Q: The target is an RloB domain-containing protein from Acinetobacter haemolyticus.

Target sequence: MQAITQFNLQSLCIFDLDTVHNKCFLESISKYKSKTTEIFPIYSFPCIEVFFCLHFEQCTRPFNATEKKSIGDTVKEYFQQNFDGEYSETNRESIKKLIPKHKRAIYNSQKLIEHQIAIDSINPISTVHKLLVLLDSIFKRESPYTFERDIEIYIESKI

Starting binder: MSKRKPPMIYINVNIDDDGGIDIGIKKVDDDDDDDVEFLIELNDGDEEELEEALDSLSERIQPRFNDLIQFLLQILMTSILPVIITFSSSSSS

Folding the sequences together gives this model.
Amino acid sequence: MQAITQFNLQSLCIFDLDTVHNKCFLESISKYKSKTTEIFPIYSFPCIEVFFCLHFEQCTRPFNATEKKSIGDTVKEYFQQNFDGEYSETNRESIKKLIPKHKRAIYNSQKLIEHQIAIDSINPISTVHKLLVLLDSIFKRESPYTFERDIEIYIESKI
Amino acid sequence: MSKRKPPMIYINVNIDDDGGIDIGIKKVDDDDDDDVEFLIELNDGDEEELEEALDSLSERIQPRFNDLIQFLLQILMTSILPVIITFSSSSSS
Repeated sequence: MQAITQFNLQSLCIFDLDTVHNKCFLESISKYKSKTTEIFPIYSFPCIEVFFCLHFEQCTRPFNATEKKSIGDTVKEYFQQNFDGEYSETNRESIKKLIPKHKRAIYNSQKLIEHQIAIDSINPISTVHKLLVLLDSIFKRESPYTFERDIEIYIESKI
Repeated sequence: MSKRKPPMIYINVNIDDDGGIDIGIKKVDDDDDDDVEFLIELNDGDEEELEEALDSLSERIQPRFNDLIQFLLQILMTSILPVIITFSSSSSS
């Protein structure tokens, strides 16, 4: 059944592009548009661990599957190997290390997008930083935030 | 045959005029009865409860904002499913 929102100021759908179902999924979420709310896609290719890496360093190298690992697995392995050795996805201490770095993550995400457009690539890319920008705007009650779809149109043209 | 919805996590974030934050979470999958739902309220008392769940309490900055980000990132880090987050507010700006 459809995604249903009761108090629709803004709706985001966040998902990884390394899954096979992204075309069918995009078609499904487009059905739930309303006059007051549009579901805005937030992409990561291959997966959201790209965004987590961008908290600590710029990440422009492409990721590739191997015989034994999917492309998403290679990103997860890279994230785990490069951040304090003992990262766990359920470890709250790992998440706490991300919080003070959110401005860096936004900057690195924007620069990665610029780089990928310049070389006609999406490997890797993430727009999860737009969630952080939205949250900051809502919490501070600043001017209304409007999502532009230029990056999303670019990413969609490559998948 | 019926069209089954892809499994998803739905998060509703409601932000009050006074800065209270209510979070509803629902996990939906292909099975009819596997929906898991709970509600988290973030206010002065809830900072300590959220800290126990997320092990993050106020810096000297904006503890409720940081708690919300930490909570959402924790879900996003651990989820293999698409996550739909819907924000609502009582103000018009």

A: Every structure and binding outcome here is computed, not measured.

Q: The first mutant combines D55K, Q74K and P82A. Binder D55 has no steady contact, Q74 meets target I95 and hydrogen-bonds to E89's backbone, and P82 rests on target F15 and F25. Should I expect binding to change?

A: Yes, it is predicted to be far worse, so the start remains the running best. No reliable pose emerges. Losing proline's fit against the aromatic rings could matter, but the replacements cannot be separated.

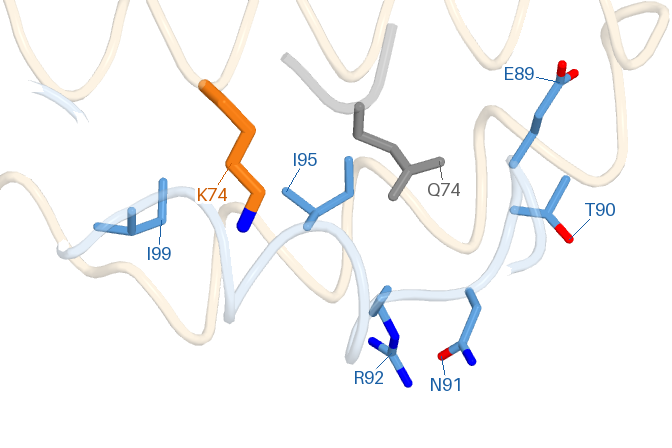
Q74K on the earlier pose near target E89, R92 and I95, with the old side chain gray, the new one orange and target residues blue. Only one of the repeated predictions is pictured each time, with dashes for its possible hydrogen bonds; only those that persist from model to model count as bonds in the text.

Q: Are F65K, F87L and S91K likely to reinforce the interaction? Binder F65 contacts target L135, D136 and F139. F87 pairs its backbone with target L9 and Q10 and contacts L131, L134, L135 and I138. S91 has no steady partner.

A: No, they are likely to undermine it severely, and are dropped. The binder has no dependable placement. Removing both aromatic rings may strip too much from this hydrophobic patch, though either could matter more.

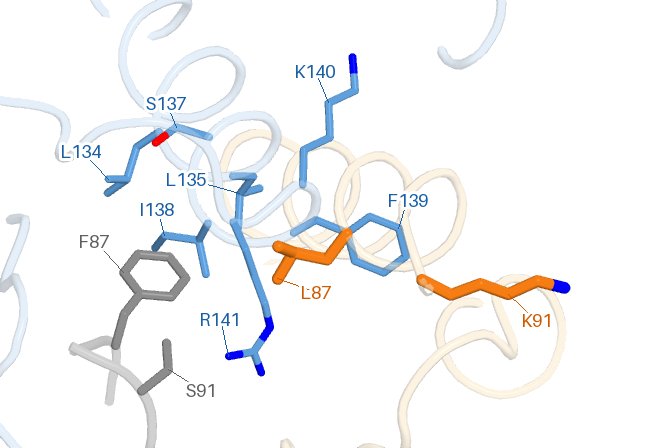
F87L and S91K on the earlier pose, near target L134, L135 and I138.

Q: Does M77R tend to improve or spoil binding? Binder M77, in the second helix, lies against target F52, E89 and I95.

A: It improves predicted binding and becomes the running best. Arginine keeps those contacts, adds target Y87 and hydrogen-bonds to the backbone of S88, E89 and N91. Its long stem probably stands in for methionine while its tip satisfies the loop's carbonyls.

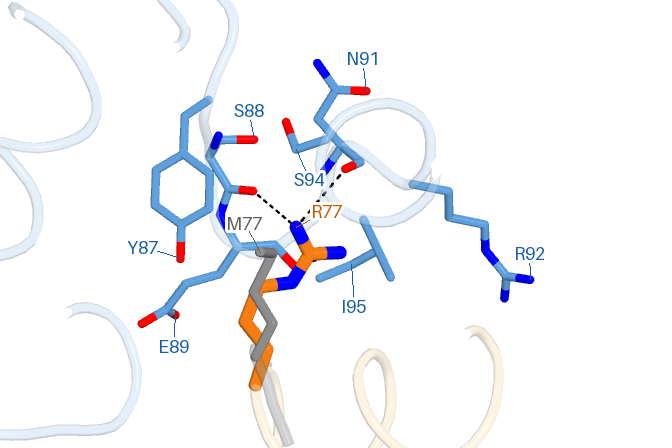
M77R beside target Y87, S88, E89, N91 and I95.

Q: Should I expect I61Q to leave binding intact? Binder I61, in a loop, only grazes target F139.

A: Yes, predicted binding is about the same, and the replacement is not kept. Glutamine finds no steady partner, suggesting this position contributes little.

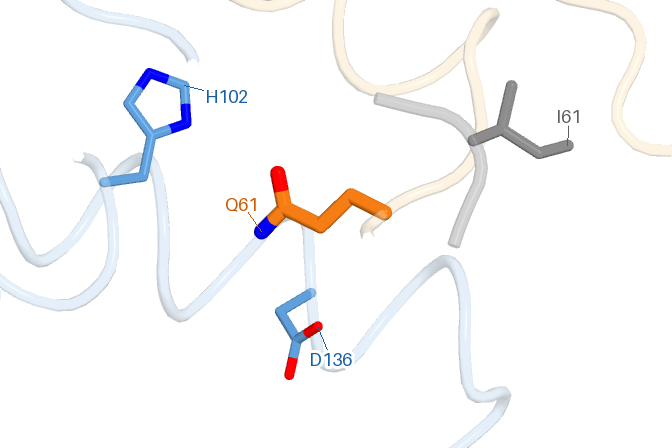
I61Q, with the old binder laid onto the new pose, near target H102 and D136.

Q: Are G19N, Q74D and S88T likely to strengthen the interaction? Binder G19 has no steady contact, Q74 now just brushes target E89, R92 and I95, and S88 skims target L9.

A: Yes, it is likely reinforced, and this becomes the running best. Binder N19 hydrogen-bonds to target R141, D74 rests on target I95, and T88 fits against target Q6, F7 and N8. Binder N14 also gains a hydrogen bond to target Q6. Threonine's branching suits a strand and may steady it, but the credit belongs to the set.

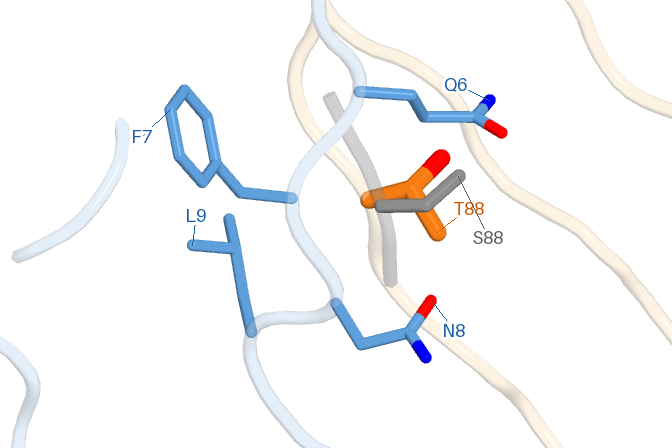
S88T beside target Q6, F7, N8 and L9.

Q: Do M8Q, I84F and T88R help or harm binding? Binder M8 touches target F25, I84 touches target C13, and T88 touches target Q6, F7 and N8.

A: They harm it in the prediction and are discarded. Binder F84 adds target I39, but Q8 loses F25 and R88 hardly engages. The backbone bonds from binder F87 to target L9 and binder S89 to target F7 disappear, so loosened strand pairing may be responsible.

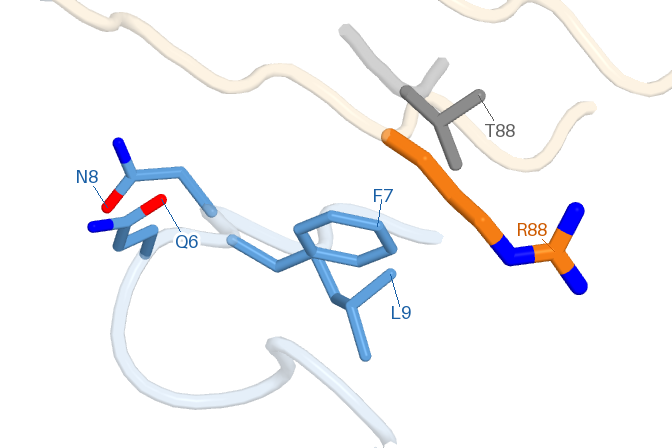
T88R beside target Q6, F7, N8 and L9.

Q: Should I expect F65K, S89L and S90T to change binding? Binder F65 sits on target L135, D136 and F139. S89 pairs with target F7's backbone and touches L9, and S90 touches target Q6.

A: Yes, for the better by prediction, giving a new running best. Binder K65 still contacts target L135 and F139 and forms a salt bridge with D136. L89 keeps its contacts and reaches target Y145, while T90 makes only glancing contact. Elsewhere, binder M8 gains target Y32, binder D16 gains R141 and binder N19 gains F139. The charge pairing and extra hydrophobic surface plausibly help, though neither is isolated.

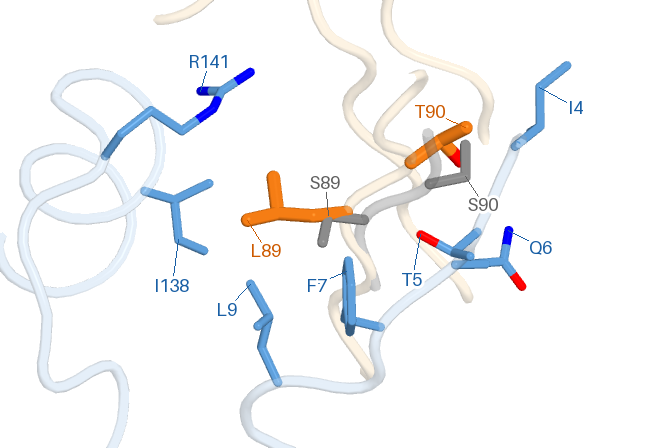
S89L and S90T near target Q6, F7, L9 and I138.

Q: Are A53L, L76I and S91I likely to reinforce the interaction? Binder A53 has no steady contact, L76 nestles against target I14 and I48, and S91 pairs with target T5's backbone.

A: No, it is likely much weakened, so the running best stands. The binder takes a different pose, with none of the new residues in steady contact. Isoleucine branches nearer the backbone than leucine and may fit poorly at helical position 76, but the cause is uncertain.

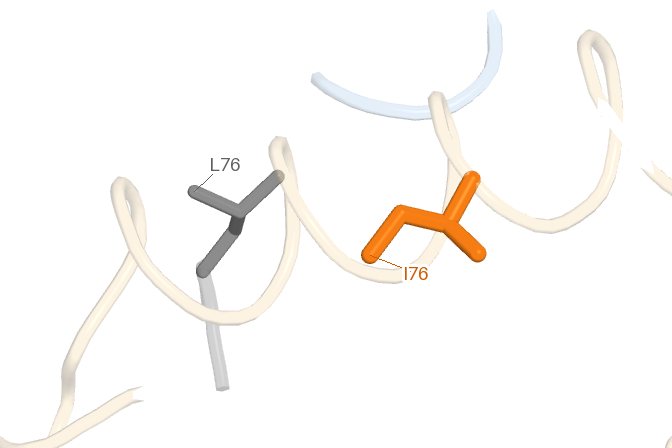
L76I, with the old binder laid onto the new pose and no target residue close enough to draw.

Q: Do E59K, T88L and L89M tend to improve or spoil binding? Binder E59 has no steady partner, T88 contacts target Q6, F7 and N8, and L89 pairs with target F7 and touches L9 and Y145.

A: They spoil predicted binding badly and are dropped. No trustworthy pose remains to explain it. This is another setback involving a longer side chain at binder position 88, again alongside other replacements.

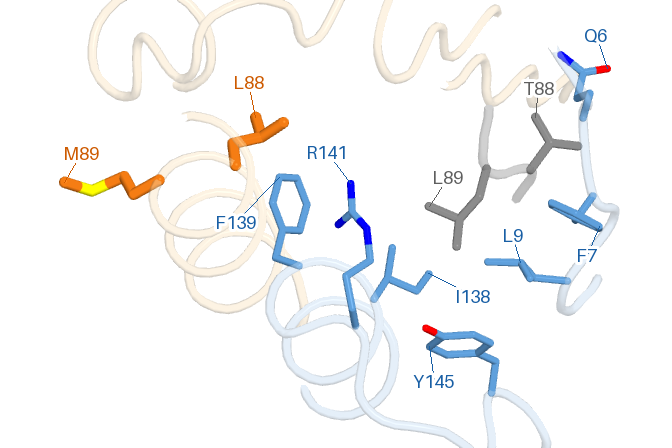
T88L and L89M on the earlier pose, near target Q6, F7, L9 and Y145.

Q: Should I expect L73D, L76F and S93A to leave binding intact? Binder L73 touches target I95, L76 touches target I14 and I48, and S93 pairs with target A3's backbone.

A: No, the prediction is far worse, and none is kept. The complex has no credible arrangement. A charge against isoleucine and a bulky ring in leucine's space are both plausible causes.

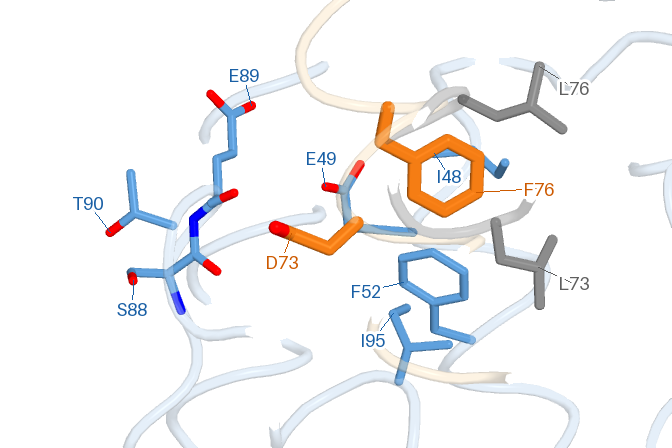
L73D and L76F on the earlier pose, near target I48, F52 and I95.

Q: Is F87L alone likely to strengthen the interaction? Binder F87 pairs with the backbone of target L9 and Q10, its ring among L9, L12, L131, L134, L135 and I138.

A: No, it is likely undermined severely, so phenylalanine stays. Leucine keeps the backbone bonds but packs only against target L134. The pose shifts, and contacts with target Q6, F139 and R141 are lost. Leucine seems too small to fill this pocket, which could also explain the earlier mutant carrying F87L.

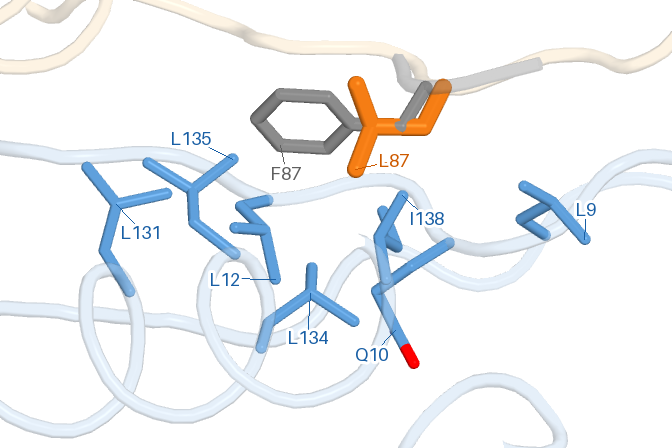
F87L among target L9, L12, L131, L134, L135 and I138.

Q: Do N19D, L73N and D74P help or harm binding? Binder N19 touches target F139 and hydrogen-bonds to R141. L73 and D74 both touch target I95, and D74 now has a salt bridge with R92.

A: They do great harm in the prediction and are discarded. Binder D19 forms a salt bridge with target R141 but loses F139. N73 and P74 still touch target I95, but the bridge to R92 goes. Proline may distort the helix, and asparagine is a poor partner for a hydrophobic surface.

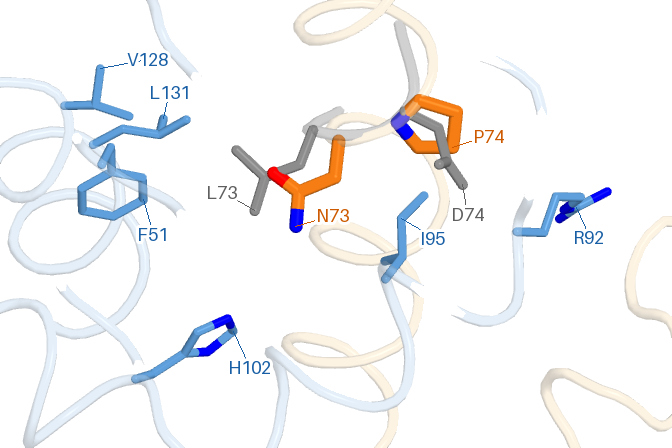
L73N and D74P near target R92 and I95.

Q: Should I expect N14D to change binding? Binder N14 hydrogen-bonds to target Q6.

A: No, predicted binding is essentially intact, and the running best is unchanged. Aspartate keeps the bond, probably because either side chain can accept it, although binder L89 loses target Y145.

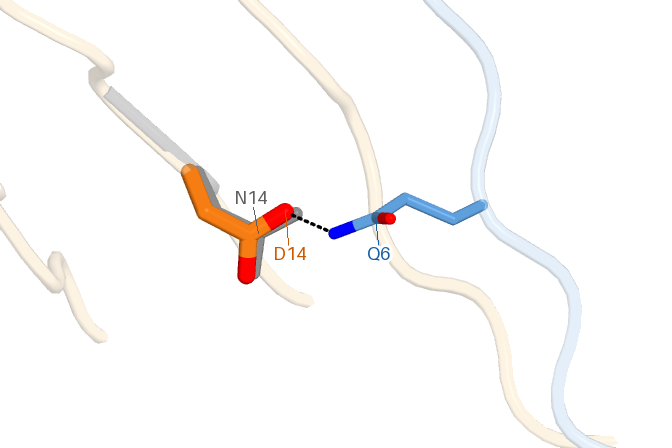
N14D beside target Q6.

Q: Are L72I, L76R and V83F likely to reinforce the interaction? Binder L72 grazes target L131 and L135, L76 contacts target I14 and I48, and V83 pairs with target I14's backbone.

A: No, it is likely far weaker, and they are dropped. Yet binder I72 contacts target L131, F83 adds packing with target I14, and R76 adds target F15, a hydrogen bond to I14's backbone and a salt bridge with target D16. Other binder residues lose target F25, I95 and Y145. Burying a charge may cost more than the new contacts repay.

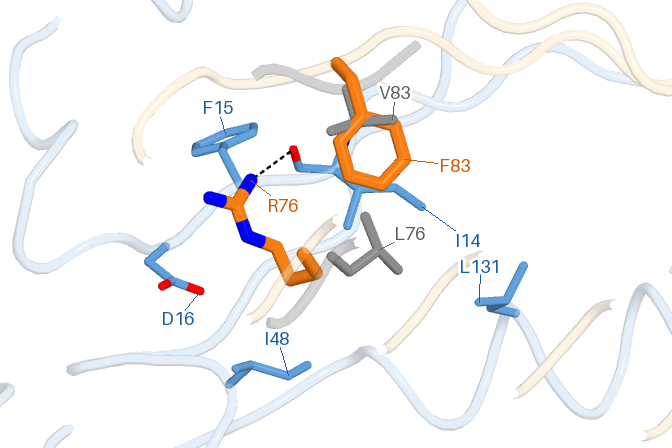
L76R and V83F near target I14, F15, D16 and I48.

Q: Do P6V, E59Y and T90S tend to improve or spoil binding? Binder P6 brushes target F25, E59 has no steady partner, and T90 skims target I4, T5 and Q6.

A: They seem to do neither in the prediction, and are not kept. Binder V6 settles against target F25, Y59 finds no partner and S90 remains marginal. These positions appear peripheral.

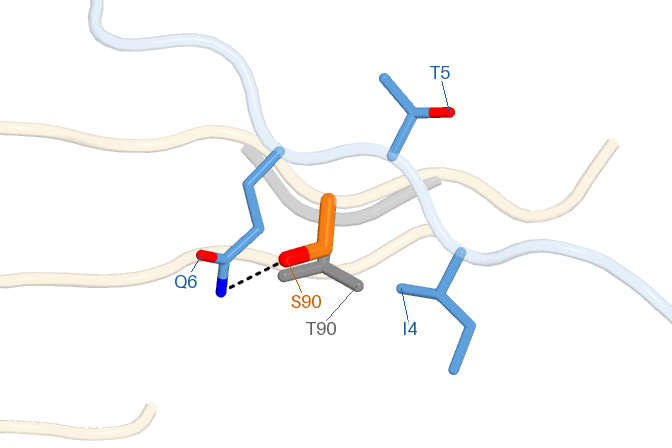
T90S beside target I4, T5 and Q6.

Q: Should I expect M8Y to leave binding intact? Binder M8, in the first strand, contacts target F25 and Y32.

A: No, predicted binding becomes far worse, so methionine stays. The pose changes, with tyrosine touching target C13 and F25 but not Y32. Given that glutamine also lost contact here, the site may want a side chain both flexible and hydrophobic.

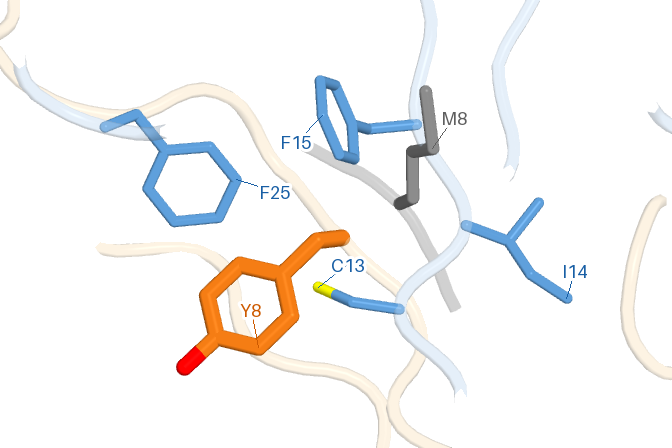
M8Y, with the old binder laid onto the new pose, near target C13, F15 and F25.

Q: Which design is best overall?

A: The one carrying G19N, F65K, Q74D, M77R, S88T, S89L and S90T. It is predicted to bind far better than the start, with a confidently modelled interface.

Its sequence: MSKRKPPMIYINVNIDDDNGIDIGIKKVDDDDDDDVEFLIELNDGDEEELEEALDSLSERIQPRKNDLIQFLLDILRTSILPVIITFTLTSSS

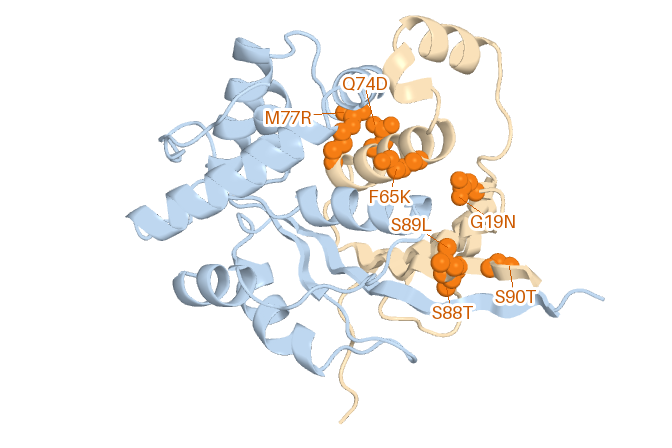
The final complex, target pale blue and binder pale orange, with side chains that differ from the start as orange spheres.

Q: What does this target want from a binder?

A: The predictions favor a strand, binder positions 83 to 93, paired along the target's backbone from I14 back to A3. On it they favor phenylalanine at 87 filling the hydrophobic pocket, compact threonine at 88 and leucine at 89.

On the binder's helix, they favor hydrophobic residues at 69, 73 and 76, with arginine at 77 reaching the target's S88 to N91 loop. Lysine at 65 and aspartate at 74 complement target D136 and R92. Elsewhere, binder M8 suits target F25 and Y32, and binder N19 suits target F139 and R141. The evidence is clearest for binder positions 8, 77 and 87, each changed alone.

They argue against leucine at binder position 87 and tyrosine at 8. Less certainly, since these came in combinations, avoid polar residues at 73, proline at 74, replacing L76 and long side chains at 88.